# Refining an antibody against cystatin-B

The starting design is an antibody Fv, a pair of heavy and light variable domains, modelled against cystatin-B from a percomorph fish. It sits across a helix of the target and a neighbouring loop, with the heavy chain doing most of the touching.

Target: MPNQTHRCCGGTSEVKPADQKIQDIADSVKSQVEEKAGKKYCKFLVKSYKSQVVAGTNFFMKVSVSLKEDHIHVRVFQGLPHTGGALEVHGLQESKSHHDPIEYF

Starting design: VH: EVQLQQSGAELVKPGASVKLSCTASGFSVRVNQIHWVKQRPEQGLEWIGRIDLSYDYLKYDPKFQGKATITADTSSNAAYLQLSSLTSEDTAVYFCARIDGRNAYWGQGTLVTVSS VL: DIVLTQSPASLAVSLGQRATISCRASESVYYGGYNLLHWYQQKPGQPPKLLIYRASNLDSGIPTRFSGSGSRTDFTLTINPVEADDVATYYCQQLKSALFAFGGGTKLEIK

Here is the predicted structure of the unmutated complex.
Amino acid sequence: MPNQTHRCCGGTSEVKPADQKIQDIADSVKSQVEEKAGKKYCKFLVKSYKSQVVAGTNFFMKVSVSLKEDHIHVRVFQGLPHTGGALEVHGLQESKSHHDPIEYF
Amino acid sequence: EVQLQQSGAELVKPGASVKLSCTASGFSVRVNQIHWVKQRPEQGLEWIGRIDLSYDYLKYDPKFQGKATITADTSSNAAYLQLSSLTSEDTAVYFCARIDGRNAYWGQGTLVTVSS
Amino acid sequence: DIVLTQSPASLAVSLGQRATISCRASESVYYGGYNLLHWYQQKPGQPPKLLIYRASNLDSGIPTRFSGSGSRTDFTLTINPVEADDVATYYCQQLKSALFAFGGGTKLEIK
Repeated sequence: MPNQTHRCCGGTSEVKPADQKIQDIADSVKSQVEEKAGKKYCKFLVKSYKSQVVAGTNFFMKVSVSLKEDHIHVRVFQGLPHTGGALEVHGLQESKSHHDPIEYF
Repeated sequence: EVQLQQSGAELVKPGASVKLSCTASGFSVRVNQIHWVKQRPEQGLEWIGRIDLSYDYLKYDPKFQGKATITADTSSNAAYLQLSSLTSEDTAVYFCARIDGRNAYWGQGTLVTVSS
Repeated sequence: DIVLTQSPASLAVSLGQRATISCRASESVYYGGYNLLHWYQQKPGQPPKLLIYRASNLDSGIPTRFSGSGSRTDFTLTINPVEADDVATYYCQQLKSALFAFGGGTKLEIK
């Protein structure tokens, strides 16, 4: 009897290092993240990310938010172009370290 | 702070072309759409089209196809609207805006006057 | 393409009273869990200013006397109470179709 290992449909990419495009996305949503977290961040630097193609794109970003290497993980949805390409924060995981792997959430 | 700064007023002759600029600050045109909107004197808003560099996406209202050309440049963080074969019907204020399903930020507008 | 019909074309309202502005879409603007319709205020010589996004959400810094309601094809902007600063033209805009059309506008005056 064959066993199937089922991967979630629409799986994420492998981890990528940050680039200027992903940092521009992060900067565009920083205020949304701060509102959701209830705090202001003096540093907001993307270290790495995964992407997932849906009807649009989900970005799962590892963001360094302090000089003490505090990290958060942020999920940002980018809408399809004909809908305006809105950038929306859809999830936030606080209290992360640079070692915590980016997971689906 | 999000801002869109537009180029100054233009006085042009019929048949000429003009290129209007829109410089963004507080966000990147690389990942945010820029839209262009026309408003003739004492009339409503007419959507011209948009550019989305993240998707290499460009869309025009058919009414402006052939009249308007939208471009953008990430190095200057600016978008441009070129209008060709100008007539008196092109006399209007032209706005650039960042518009999506959650946000709308507008430039101050550029008056184009087409006069013989 | 989606046509937006605003009514009335103009209205005059006394200070302190309620103003109601309608926007009707030729087809539903509901997509992805949201009614994709914005409301704008425009004063003479100024660009439009976003009041309400996604039919009912107040933009940052907009007074709570502005509210939006409705769904799919029928939408309402309500100003209550009307203040002198509200003299302007109001536009709806749909973001459902690839062509981000505006309504024809509604001019608000104080009588």

All structures and binding effects here come from computation, not measurement. Antibody residues carry the prefix H: or L: for the heavy or light chain, and unprefixed residues belong to the target. Numbering runs sequentially along each chain.

On the helix, H:Arg30 forms a salt bridge with Asp24, and H:Asn32 hydrogen-bonds to Ser28. The loop from Gly79 to Ala86 meets H:Gln33, H:Arg50 and several aromatic side chains. Each candidate is compared with the parent, the best design so far.

## H:Tyr55Trp and L:Phe100Trp

H:Tyr55 lies against Gln78, Leu80 and Pro81 and hydrogen-bonds to the Gly79 backbone, while L:Phe100 touches Thr83. Would tryptophan at both positions make the binder better?

Prediction: Probably, yes. H:Trp55 keeps the tyrosine's contacts and also packs against Gly56 and Gly79. L:Trp100 adds contact with Gly84 and a hydrogen bond to the His82 backbone. The larger rings likely cover the loop better, and tryptophan has a donor that phenylalanine lacks, though the two contributions cannot be separated. This candidate becomes the parent.

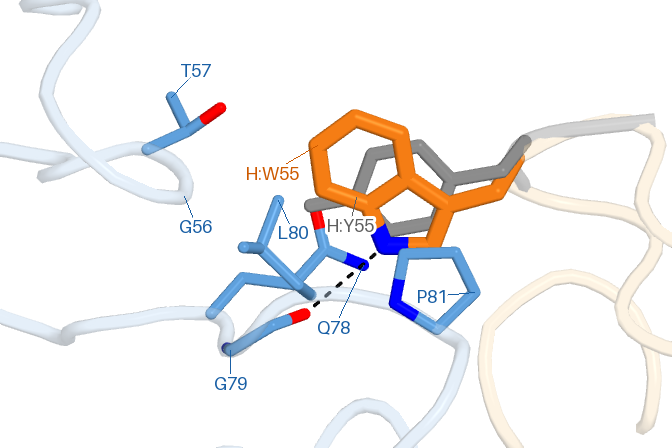
H:Tyr55Trp beside Gly56 and Gln78 to Pro81, with the old side chain gray, the new one orange and target residues blue. Only one of the repeated predictions is pictured each time, with dashes for its possible hydrogen bonds; the text counts only contacts that most of the models share.

## H:Trp55Tyr and L:Trp100Tyr

H:Trp55 covers Gly56 and Gln78 to Pro81, and L:Trp100 meets His82 to Gly84. Before I order this pair of tyrosines, do they hurt binding?

Prediction: Yes, binding suffers. H:Tyr55 gives up the packing against Gly56 and Gly79. L:Tyr100 hydrogen-bonds to the Thr83 and Gly84 backbones but loses its packing and the His82 bond. The new bonds apparently do not repay the lost coverage, and both tryptophans stay.

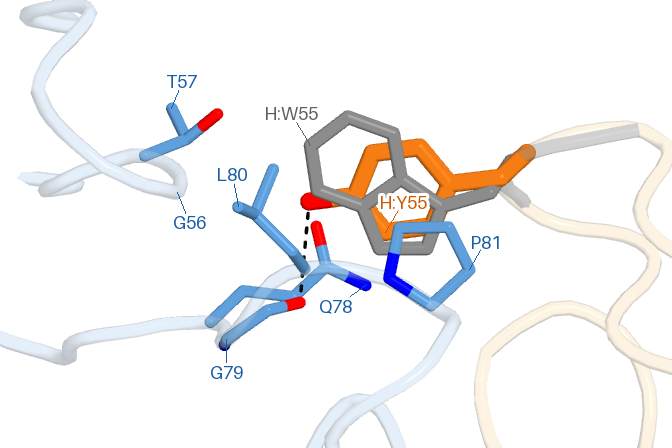
H:Trp55Tyr beside Gly56 and Gln78 to Pro81.

## H:Arg30Met and H:Tyr57Ile

H:Arg30 pairs with Asp24 and rests on Gln20 and Lys21, while H:Tyr57 covers Pro81 and His82. Would methionine and isoleucine make a stronger or weaker candidate?

Prediction: Much weaker, it seems. No reliable complex emerges, so the new contacts are unknown. Losing a salt bridge and an aromatic ring may loosen the grip on helix and loop together.

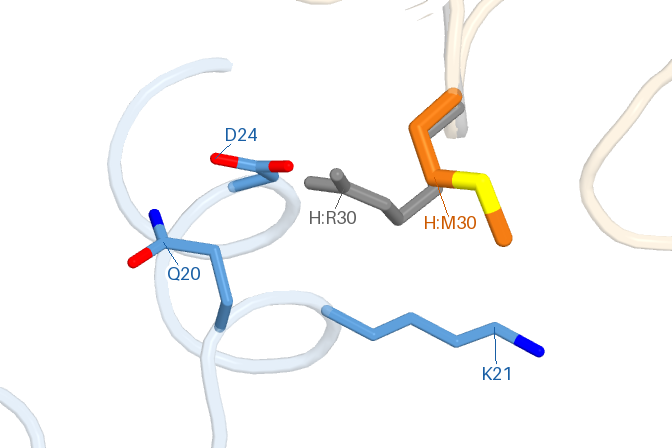
H:Arg30Met with Gln20, Lys21 and Asp24.

## H:Val31Ile and H:Tyr57Lys

H:Val31 sits against Asp24 and Ile25, and H:Tyr57 against Pro81 and His82. Is the candidate with isoleucine and lysine a stronger or weaker binder than the parent?

Prediction: Far weaker. Its placement on the target is uncertain. Flexible, charged lysine may be a poor substitute for a flat ring against proline, or isoleucine may crowd the helix.

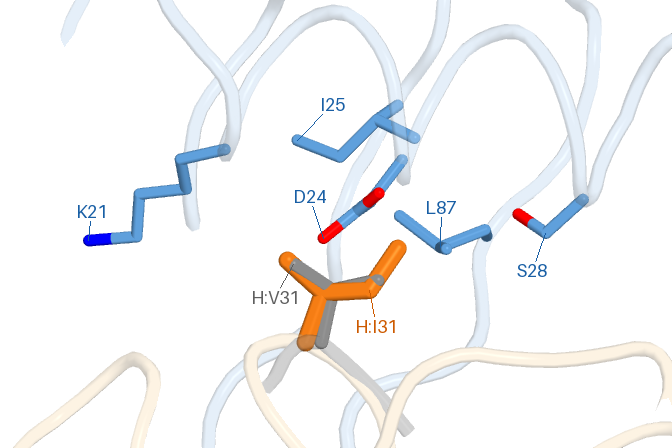
H:Val31Ile near Asp24, Ile25, Ser28 and Leu87.

## H:Ser28Arg and H:Arg50Pro

H:Ser28 touches and hydrogen-bonds to Asp24, while H:Arg50 lies against His82 and bonds to its backbone. True or false: with these mutations, the antibody no longer binds as well as the parent.

Prediction: False; it binds better. H:Arg28 rests against Asp24, and H:Pro50 makes no lasting target contact. With hydrogen bonds lost, the contacts do not explain the gain. Both mutations pass into the new parent.

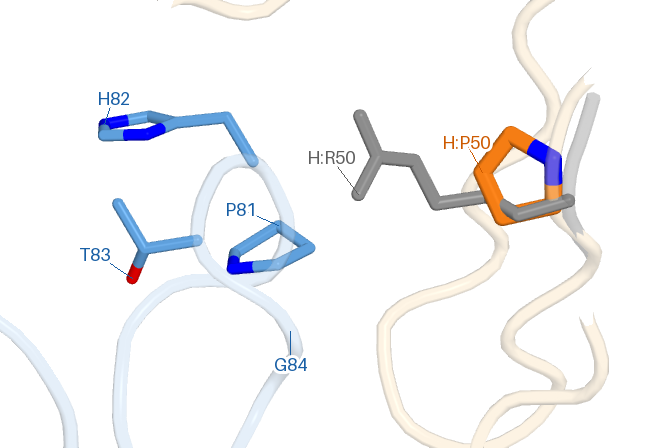
H:Arg50Pro with the loop from Pro81 to Gly84.

## H:Arg28Ser and H:Gln33Asp

H:Arg28 touches Asp24, and H:Gln33 hydrogen-bonds to the Pro81 backbone while lying against Gly84. Do serine and aspartate make a weaker or stronger partner for the target?

Prediction: Much weaker, it appears, with no dependable binding arrangement. Earlier parents tolerate H:Ser28, so suspicion falls on the aspartate, which is shorter than glutamine and cannot donate a hydrogen bond to the Pro81 carbonyl.

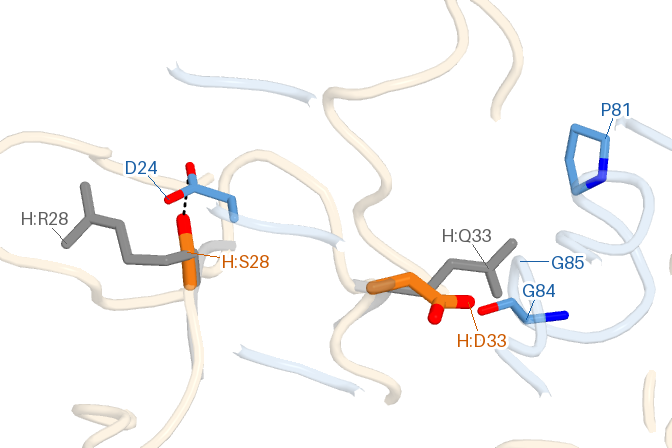
H:Gln33Asp and H:Arg28Ser with Asp24, Pro81, Gly84 and Gly85.

## H:Ser54Gly and H:Asp100Ile

H:Ser54 hydrogen-bonds to Lys21 and Gln78, and H:Asp100 touches Gly84 and Ala86. Would glycine and isoleucine improve the binder?

Prediction: Probably not; it looks far worse. H:Gly54 reaches Lys21 through its backbone but loses Gln78, and H:Ile100 keeps only Ala86. The serine hydroxyl may matter because it bridges the target's helix and a strand, though either mutation could be responsible.

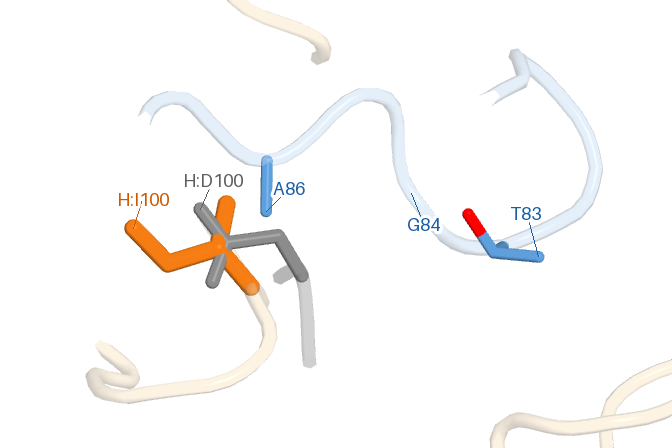
H:Asp100Ile near Thr83, Gly84 and Ala86.

## H:Gln33Glu and L:Trp100Ser

H:Gln33 and L:Trp100 bond to the backbone at Pro81 and His82 respectively, and both touch Gly84. Before glutamate and serine go on the order sheet, do they hurt binding?

Prediction: Yes, severely. The complex cannot be modelled with confidence. Glutamate has glutamine's shape without its donor group, and serine cannot fill a tryptophan's space, so the loop plausibly loses both holds.

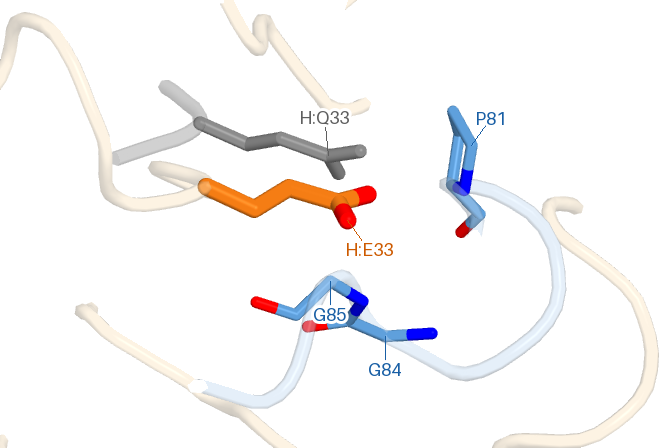
H:Gln33Glu near Pro81, Gly84 and Gly85.

## H:Ile99Lys and H:Asp100Tyr

H:Ile99 only grazes Gly84, while H:Asp100 lies against Gly84 and Ala86. Would lysine and tyrosine give a stronger or weaker candidate?

Prediction: Far weaker, it seems. Without a trustworthy structure, the cause is open. A charge replacing a hydrophobic side chain might disturb the antibody's own loop, or tyrosine might be too bulky here.

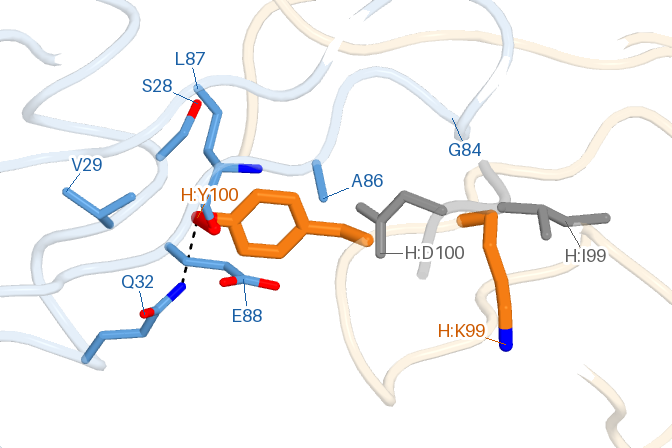
H:Asp100Tyr and H:Ile99Lys with Ser28, Gln32, Gly84, Ala86 and Glu88.

## H:Arg30Ile and L:Tyr31Asn

H:Arg30 meets Gln20, Lys21 and Asp24, and L:Tyr31 covers His82 and Thr83. With isoleucine and asparagine, is the binder stronger or weaker than the parent?

Prediction: Much weaker. H:Ile30 merely brushes Asp24, and L:Asn31 has no persistent contact. Both shorter side chains likely fall short of the target, and isoleucine cannot replace the salt bridge.

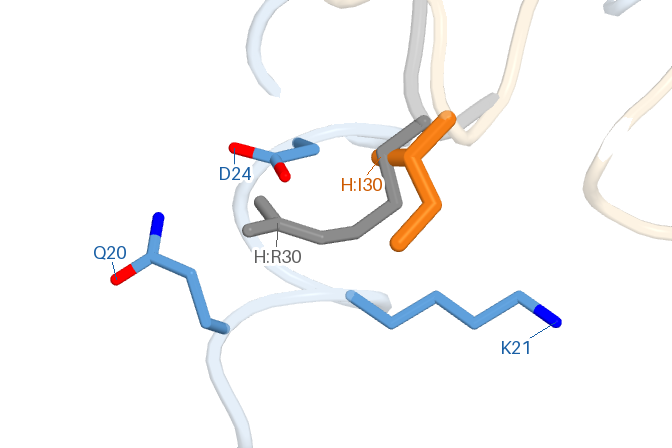
H:Arg30Ile with Gln20, Lys21 and Asp24.

## H:Tyr57Pro and L:Ala98Gly

H:Tyr57 rests on Pro81 and His82, whereas L:Ala98 hardly reaches His82. True or false: with proline and glycine, the antibody binds less well than the parent.

Prediction: True, by a wide margin. H:Pro57 has no steady hold, and L:Gly98 remains marginal. Some new packing appears elsewhere, but H:Ser54 loses its bonds to Lys21 and Gln78. Proline may distort this antibody loop as well as removing the aromatic ring.

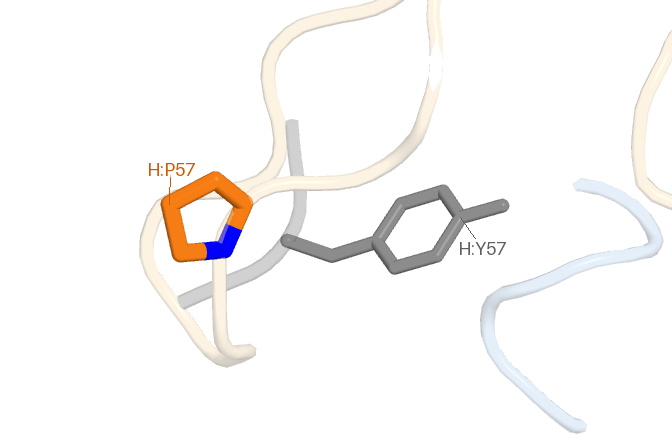
H:Tyr57Pro, with the parent laid onto the candidate's pose.

## H:Ser54Gly and H:Tyr57Ile

H:Ser54 links Lys21 and Gln78, and H:Tyr57 covers Pro81 and His82. Is the candidate with glycine and isoleucine a weaker or stronger partner?

Prediction: Far weaker, it appears. Neither new residue keeps a stable contact, and H:Trp55 slips off Gly56 and Gln78. A new salt bridge from H:Arg28 to Asp24 does not compensate. The serine and tyrosine may help position the tryptophan between them.

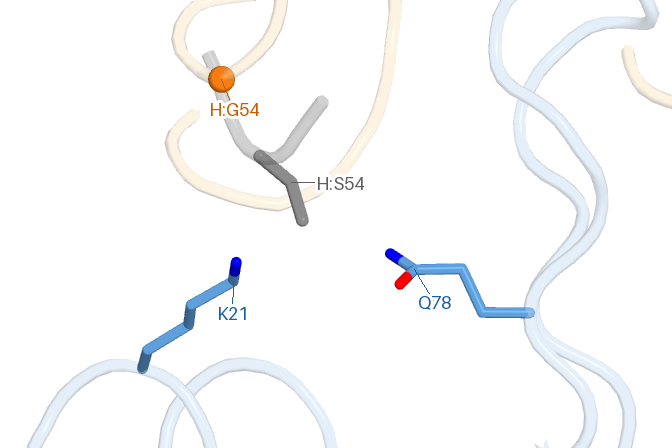
H:Ser54Gly with Lys21 and Gln78.

## H:Arg30His and H:Tyr57His

H:Arg30 pairs with Asp24, while H:Tyr57 lies on Pro81 and His82. Would histidine at both sites make the binder better?

Prediction: Probably not; it looks much worse, and no convincing pose is found. Histidine is shorter than arginine, mostly uncharged and smaller than tyrosine, so it may fill neither role.

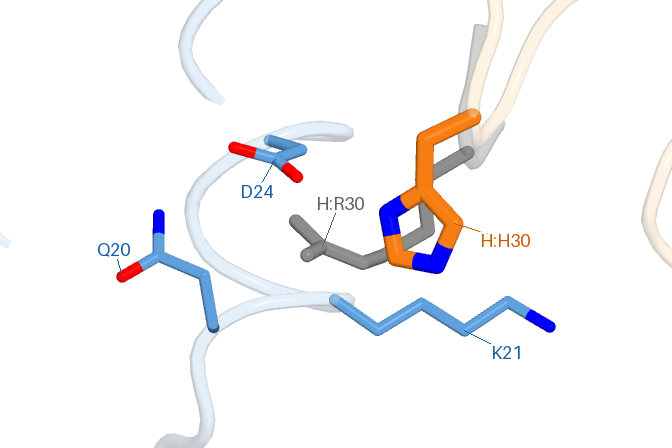
H:Arg30His with Gln20, Lys21 and Asp24.

## H:Gln33Ile and L:Leu36Asn

H:Gln33 bonds to the Pro81 backbone and touches Gly84, and L:Leu36 rests against Thr83. Before I order isoleucine and asparagine here, do they harm binding?

Prediction: Yes, greatly. H:Ile33 touches Pro81 without the hydrogen bond, and L:Asn36 lets go of Thr83. Like aspartate and glutamate, isoleucine lacks a side-chain donor, which again suggests that the glutamine's bond matters, although the light-chain loss may contribute.

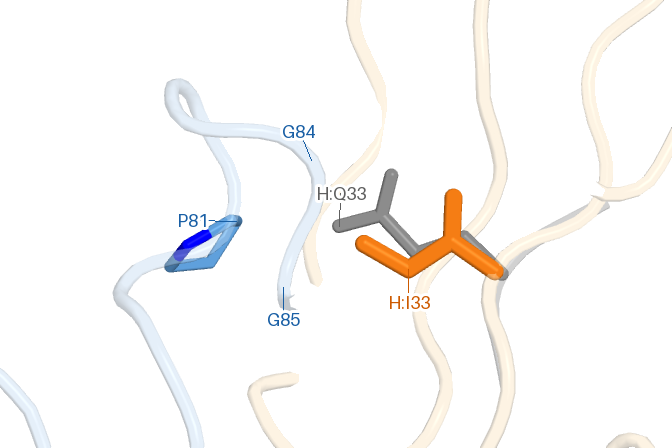
H:Gln33Ile near Pro81, Gly84 and Gly85.

## H:Gln33Trp and L:Lys96Ser

H:Gln33 engages Pro81 and Gly84, while L:Lys96 only skims His82 and Thr83. Would tryptophan and serine make a stronger or weaker candidate?

Prediction: Much weaker, it seems, with no reliable interface to inspect. Tryptophan has a donor, but its rigid bulk may not fit where glutamine does. An effect of losing the lysine cannot be excluded.

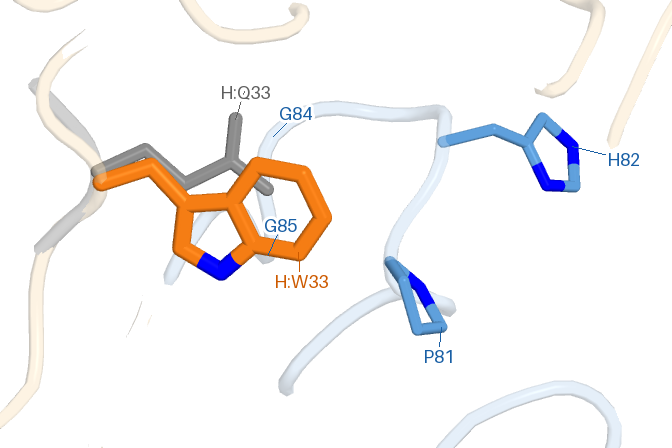
H:Gln33Trp near Pro81, His82, Gly84 and Gly85.

## H:Asn32His and H:Arg102Trp

H:Asn32 hydrogen-bonds to Ser28, and H:Arg102 lies against Glu88. With histidine and tryptophan, is the binder stronger or weaker than the parent?

Prediction: Stronger. H:His32 keeps the hydrogen bond and adds packing against Ser28 and Leu87. H:Trp102 both touches and hydrogen-bonds to Glu88, though L:Arg54 loses its salt bridge to that residue. Rings that combine surface contact with hydrogen bonding likely outweigh the loss. The pair is carried forward, with neither mutation tested alone.

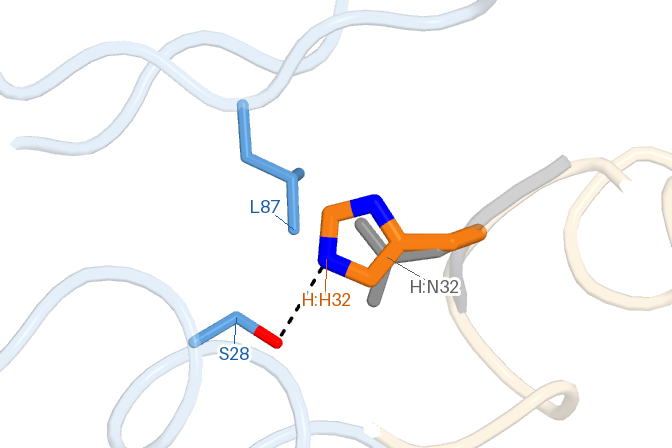
H:Asn32His beside Ser28 and Leu87.

## L:Leu36Trp and L:Ser97Gly

L:Leu36 rests on Thr83, and L:Ser97 just grazes His82. True or false: with tryptophan and glycine, binding falls below the parent's.

Prediction: True, it binds less well. The new residues make much the same contacts, but L:Tyr31 loses Thr83. Tryptophan may displace that tyrosine, or glycine may loosen its own loop. The parent stays.

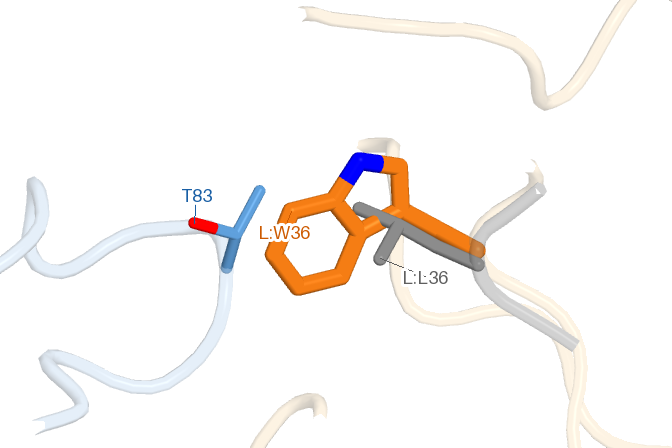
L:Leu36Trp beside Thr83.

## The resulting design

The best design carries H:Ser28Arg, H:Asn32His, H:Arg50Pro, H:Tyr55Trp, H:Arg102Trp and L:Phe100Trp. It is predicted to bind far better than the start, through a confidently modelled interface.

Final design: VH: EVQLQQSGAELVKPGASVKLSCTASGFRVRVHQIHWVKQRPEQGLEWIGPIDLSWDYLKYDPKFQGKATITADTSSNAAYLQLSSLTSEDTAVYFCARIDGWNAYWGQGTLVTVSS VL: DIVLTQSPASLAVSLGQRATISCRASESVYYGGYNLLHWYQQKPGQPPKLLIYRASNLDSGIPTRFSGSGSRTDFTLTINPVEADDVATYYCQQLKSALWAFGGGTKLEIK

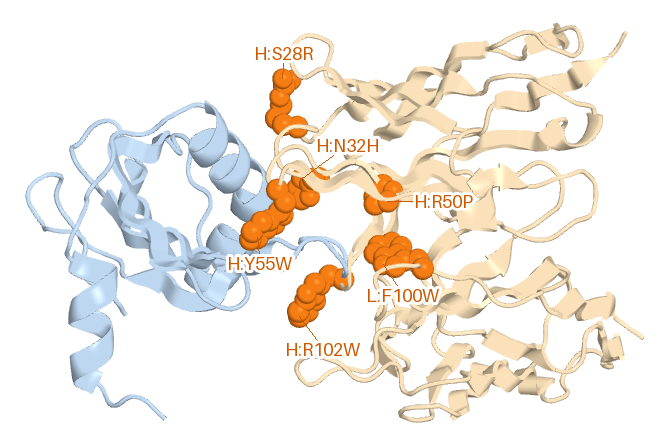
The final complex, with the target pale blue, the antibody pale orange and the side chains that differ from the start as orange spheres.

## What does this target want from a binder?

The predictions favor broad aromatic surfaces and backbone hydrogen bonds along the loop from Gly79 to Gly84. H:Trp55 and L:Trp100 supply both, H:Tyr57 covers Pro81 and His82, and H:Gln33 offers a slender, neutral donor. L:Tyr31 and L:Leu36 meet Thr83, with compact H:Asp100 against Gly84 and Ala86.

At the helix, they favor a long, positive side chain, H:Arg30, opposite Asp24, and a small hydroxyl, H:Ser54, between Lys21 and Gln78. Toward Ser28, Leu87 and Glu88, they favor hydrogen-bonding rings such as H:His32 and H:Trp102.

They argue against replacing H:Arg30, H:Gln33, H:Ser54, H:Tyr57 or H:Asp100, since every such candidate fares far worse, although paired mutations leave each position's share uncertain. Extra bulk appears useful where it reaches more of the target, and is best avoided where it costs an existing hold on the loop.